Substitutions in a minibinder against a FimD/PapC domain protein

The target was a FimD/PapC C-terminal domain-containing protein from Enterobacterales, and the sequence used may be a single domain of it. Its binding site combined strands open to backbone pairing with nonpolar patches and flanking loops.

Target sequence: MDGNVIKVAPTRGAISKVIFDVRKGYNFLVSLQYQEKPIKFGTVVVNDSGKNISIVNDDSTVYLTGVKPNSSYTVNIDKDKLCKFSIKYDENDKMKNINKVNVACQ

Starting minibinder, 74 residues: NNESLSIFIEFEIKGKKAFVQVILLDNGTLYILINAKKSLKLDKKALEIIKKIARILFKDYPKAPIKIKLRYED

In silico complex, binder last:
């Protein structure tokens, strides 16, 4: 489901369009390993439905929420470069508020 | 319940996009990540609007400190 879209009256140099995508659920702090290179801060992360759902933080980490078992994501590294990663977990395991994982982005 | 919230916000100003993620961290801080083109020049008014939106969406945490990380790209 797309997030809410709210248009605001334009103001000089102000924000004219806001799209919200609010998620609740199991939360992961993912450290991405990409060719032993850092991923640029602000790089967009997309879910398997094509929605922008996060950005890469400092130290190539990504905060994810609403993560389902066997979820897949795409990281738009550059115009012509992307990598993908997946999160797998067993719903029967104890889950923390934020679950920290290291994942290869290929 | 160990639920946490993150909000992805896409802003458009003069046809240019800024990406914002608002995260409630385990320590109770509202962490706001902003990535924008350098030409966009987010001003103080735009940052106050972003903070107000974060406060509205996380109204159950009215005293959470806010930390903003703003990075411009070329």
């Amino acid at each position: 489901m797309d997030g809410n879209v709210i248009k605001v009256a334009p103001t000089r140099g102000a924000i004219s369009k806001v799209i919200f995508d609010v998620r609740k659920g199991y939360n992961f702090l993912v450290s991405l390993q990409y060719q032993e290179k850092p991923i640029k801060f602000g790089t967009v992360v997309v879910n398997d439905s094509g929605k922008n759902i996060s950005i890469v933080n400092d130290d190539s980490t990504v905060y994810l929420t609403g993560v389902k078992p066997n979820s897949s994501y795409t990281v738009n590294i550059d115009k012509d470069k992307l990598c993908k990663f997946s999160i797998k977990y067993d719903e029967n395991d104890k889950m923390k508020n934020i679950n920290k994982v290291n994942v290869a982005c290929q | 319940n160990n639920e946490s919230l993150s909000i992805f916000i896409e802003f458009e100003i003069k046809g240019k996009k800024a990406f914002v993620q608002v995260i409630l961290l385990d320590n109770g801080t509202l962490y706001i990540l902003i990535n924008a083109k350098k030409s966009l020049k987010l001003d103080k008014k735009a940052l106050e609007i972003i903070k107000k939106i974060a406060r509205i969406l996380f109204k159950d945490y009215p005293k959470a400190p806010i930390k903003i990380k703003l990075r411009y790209e070329d």

All structures and binding effects here were model predictions, so experiments might show something different.

At the start, the binder's first strand paired with the target backbone between S16 and R23. Its second strand lay against target S54 and Y63, and its third and fourth covered target F41. Each variant was built on and compared with the reference, meaning the best design so far.

F11L and I50Y were checked together in silico and looked like a wash. Binder F11 had touched target I15 and V18, whereas the smaller leucine reached only V18. Position 50, in the helix, made no lasting target contact as either residue. The starting design remained the reference.

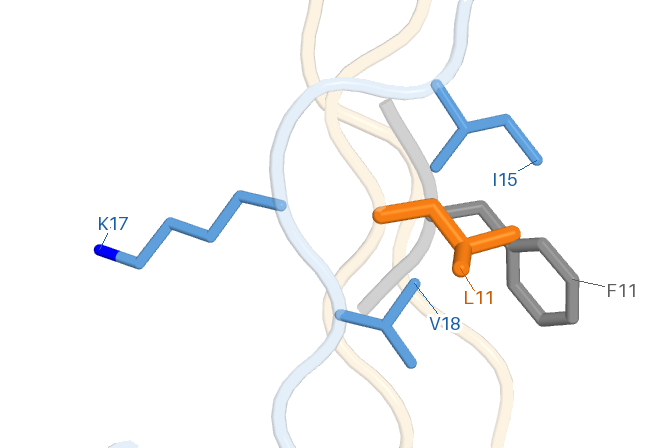
Binder F11L beside target I15, K17 and V18, with the old side chain gray, the new one orange and target residues blue. In every panel, a dashed line is a polar contact in that particular model; a bond that most other predictions lack is treated as absent in the text.

For N35M, the model expected binding to hold. Both side chains rested on target G42 from the third strand, so the longer, less polar methionine found no new partner and was not kept.

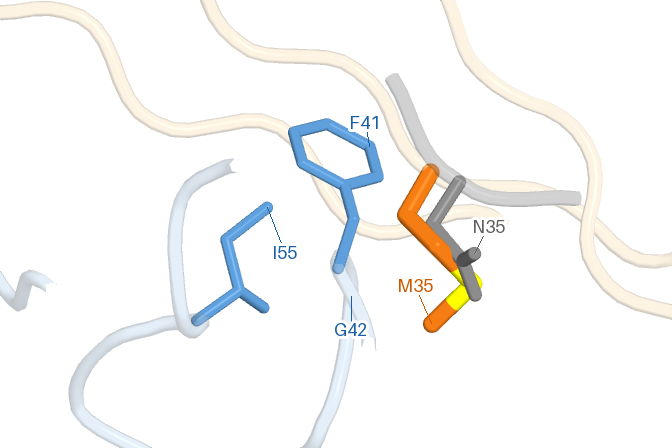
Binder N35M with target F41, G42 and I55.

With the reference as the baseline, I23K lowered predicted affinity. Binder I23, in the second strand, had lain against target Y63. The variant could not be placed reliably, but a charge was plausibly a poor replacement in this nonpolar contact.

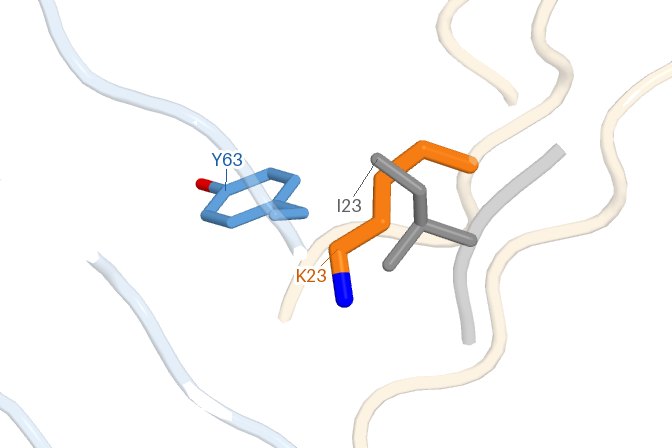
Binder I23K with target Y63.

Checked in silico, I23V looked about even with the reference. Valine still reached target Y63, suggesting that nonpolar character mattered more here than exact length. Isoleucine stayed.

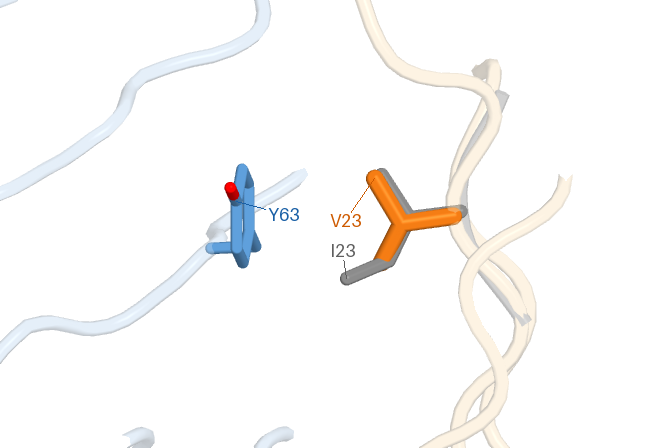
Binder I23V with target Y63.

For F11Y, binding was expected to stay level. Tyrosine preserved the ring's contacts with target I15 and V18, although some packing elsewhere was lost, including binder I13 against target I15. The added hydroxyl brought no evident benefit, and the reference stood.

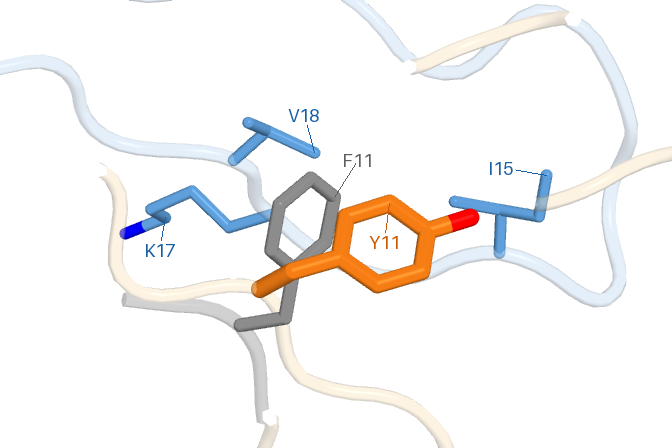
Binder F11Y with target I15, K17 and V18.

Against the reference, E10S kept predicted affinity at baseline and was not adopted. Both residues paired with target I19 through a hydrogen bond between backbones, which probably explained why the side chain could lose its charge and length.

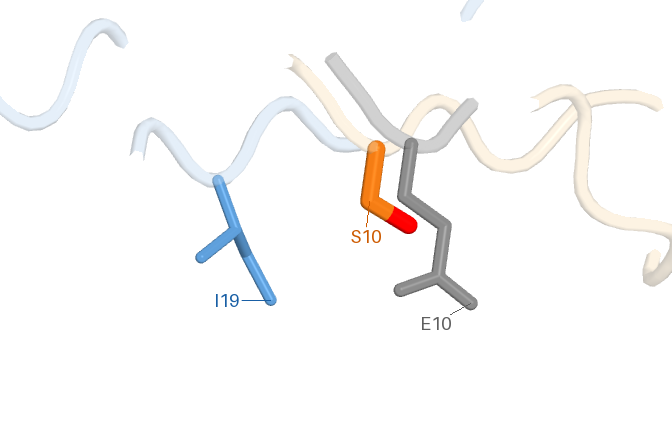
Binder E10S with target I19.

An in silico check of L5W showed little difference. In the binder's opening loop, leucine had touched target K24, and tryptophan spread across V22 and R23 as well. Covering more surface did not by itself improve the design, and leucine stayed.

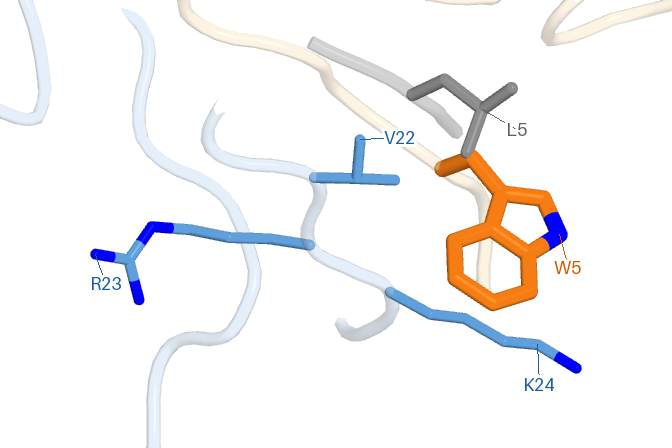
Binder L5W with target V22, R23 and K24.

For E3I with N35V, the model expected binding to hold. Loop position 3 only grazed the target either way, while V35 added target F41 and I55 to its G42 contact. Binder S6, however, lost its backbone pairing with target R23, so gains and losses may have cancelled. Neither substitution was kept.

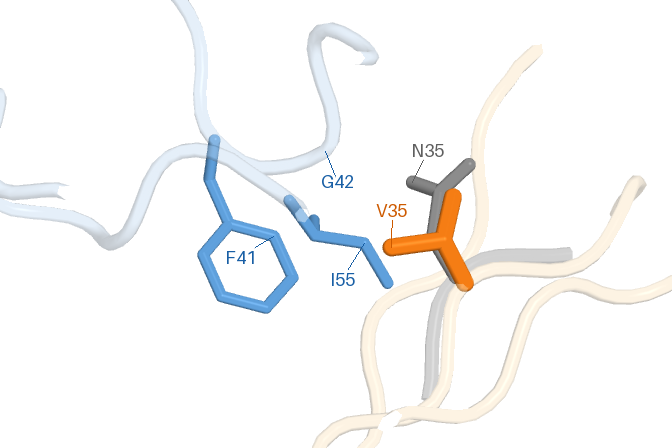
Binder N35V with target F41, G42 and I55.

Relative to the reference, L70I raised predicted affinity greatly. Leucine at this fourth-strand position had no persistent target contact, and isoleucine merely brushed target F41, so direct contacts did not explain the gain. Isoleucine branches next to the backbone and favors strands, which may have helped seat the sheet. The opening loop also rearranged, giving up some contacts while binder E3 gained a hydrogen bond to target N27 and binder S4 bonded to target R23 and T65. This variant became the reference.

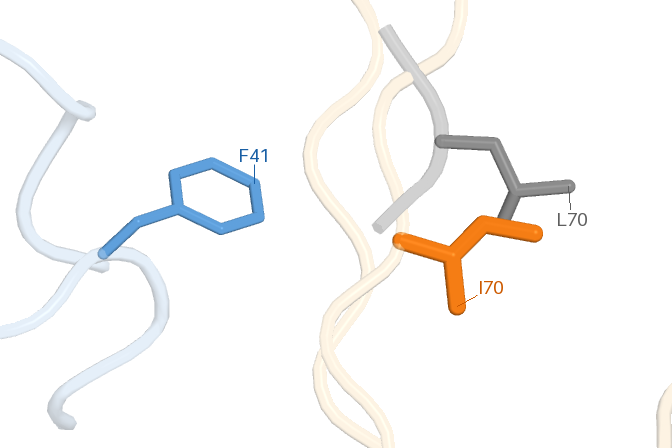
Binder L70I with target F41.

Checked in silico, R71K looked like a large downgrade. In the new reference, fourth-strand R71 lay across target K40, F41 and G42, hydrogen bonding to the F41 backbone and to T43. Lysine retained only the packing with F41 and G42. Since the charge was unchanged, arginine's broad, hydrogen-donating tip probably made the difference.

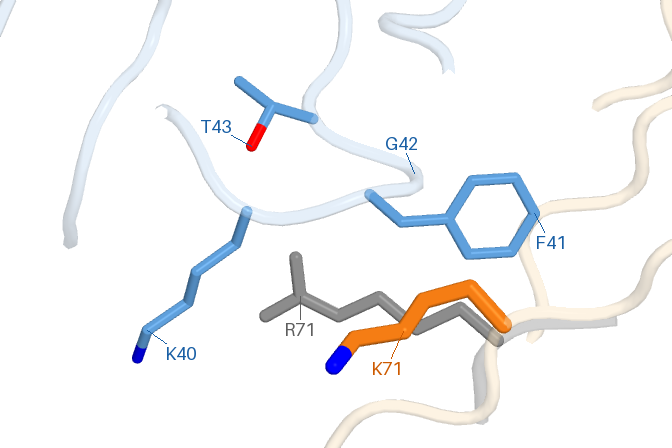
Binder R71K with target K40, F41, G42 and T43.

For N35H, the model expected binding to fall. Binder N35 by now hydrogen bonded to the backbone of target G42, and histidine kept that bond while adding packing against G42 and V44. These local contacts did not explain the decline, though binder E12 lost a hydrogen bond to target S16 elsewhere.

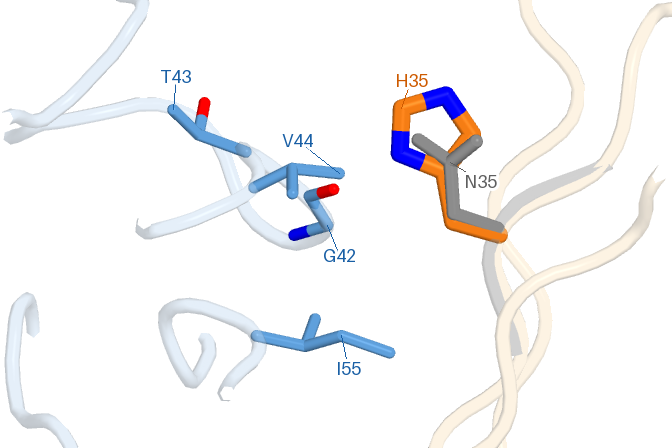
Binder N35H with target G42, T43, V44 and I55.

With the reference as the baseline, F11G lowered predicted affinity sharply. Glycine removed the side chain that had covered target I15 and V18, and no reliable bound arrangement emerged. Leucine and tyrosine had been tolerated, so the position seemed to need hydrophobic bulk, and glycine's flexibility may also have loosened the strand.

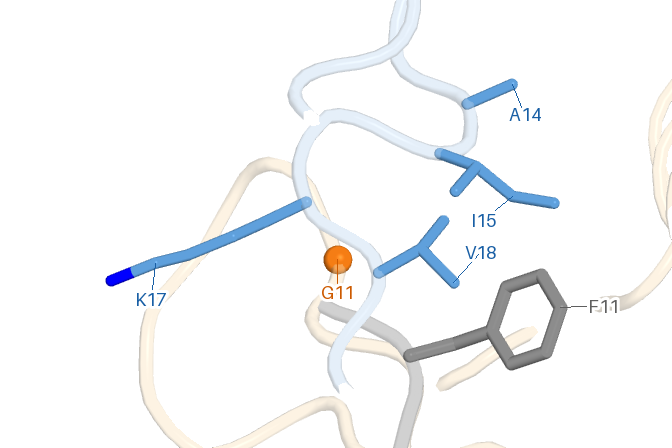
Binder F11G, laid onto the earlier design's pose, with target A14, I15, K17 and V18.

F11I and I49E, checked together in silico, looked like an upgrade. Binder I11 preserved the contacts with target I15 and V18. In the helix, I49 had touched target T11 and I15, whereas glutamate lay along G13, A14 and I15 and hydrogen bonded to the backbone of the latter two. A carboxylate suits a loop's exposed backbone NH groups, but neither substitution was tested alone, so the credit belonged to the pair. Both were carried forward.

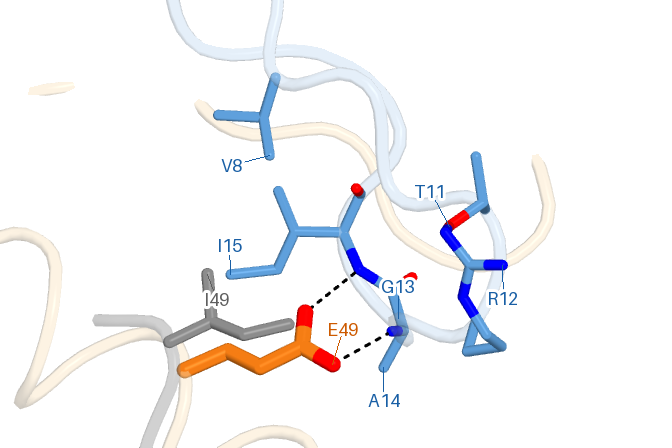
Binder I49E with target T11, G13, A14 and I15.

For S4P, the model expected binding to rise. Serine had both touched and hydrogen bonded to target T65, while proline kept only the packing. Proline restricts backbone motion, so a stiffer opening loop may have outweighed the lost bond. P4 joined the reference.

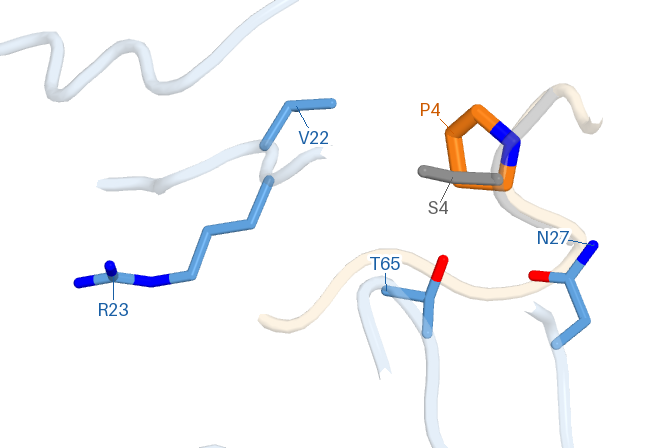
Binder S4P with target V22, R23, N27 and T65.

Against that reference, L5F with R71D lowered predicted affinity. Binder F5 reached target Y63 and T65 but lost leucine's contact with N97 and its backbone hydrogen bond to N27. Binder D71 turned a like-charge approach to target K40 into a salt bridge, yet gave up arginine's hydrogen bonds to F41 and T43. That loss echoed R71K, although either substitution could have been responsible.

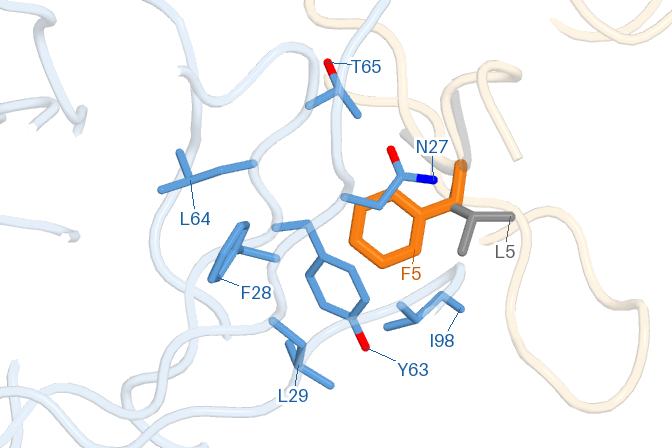
Binder L5F with target N27, Y63, T65 and I98.

Checked in silico, Y31L looked like an improvement. The third-strand tyrosine had hydrogen bonded to target N57, which leucine scarcely reached. Binder K69 bonded to N57 instead, and binder D26 gained a salt bridge with target K100. The smaller side chain may have let its neighbors settle more favorably, and it was kept.

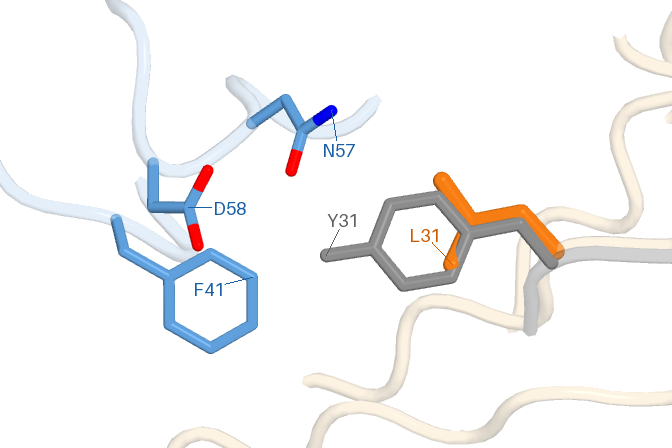
Binder Y31L with target F41, N57 and D58.

The best design overall carried S4P, F11I, Y31L, I49E and L70I. It ranked far above the start, and its interface was predicted with confidence.

Final sequence: NNEPLSIFIEIEIKGKKAFVQVILLDNGTLLILINAKKSLKLDKKALEEIKKIARILFKDYPKAPIKIKIRYED

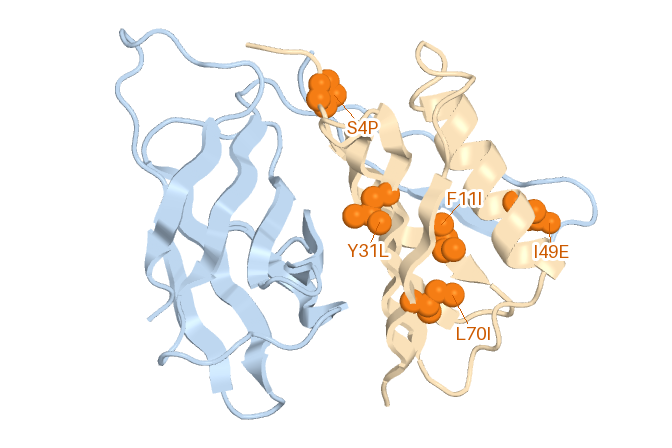
The whole final complex, with the target pale blue, the binder pale orange and side chains that differ from the start as orange spheres.

For this target, the predictions favored a binder whose first strand paired with target S16, K17 and I19 and presented hydrophobic side chains: I7 and I9 against target F20, F8 against target N52 to I55, and a substantial residue at 11 against target I15 and V18. Across the sheet, they favored isoleucine or valine at 23 against target Y63, arginine at 71 over target F41, and isoleucine at 70 and leucine at 31, even though those two hardly met the target. At the margins, they favored proline at 4 and, alongside I11, glutamate at 49 facing the backbone of target A14 and I15. The binder choices to avoid were glycine at 11, lysine at 23 or 71, histidine at 35, and F5 combined with D71. Extra packing at 5 or 35 brought no predicted gain in the variants tried.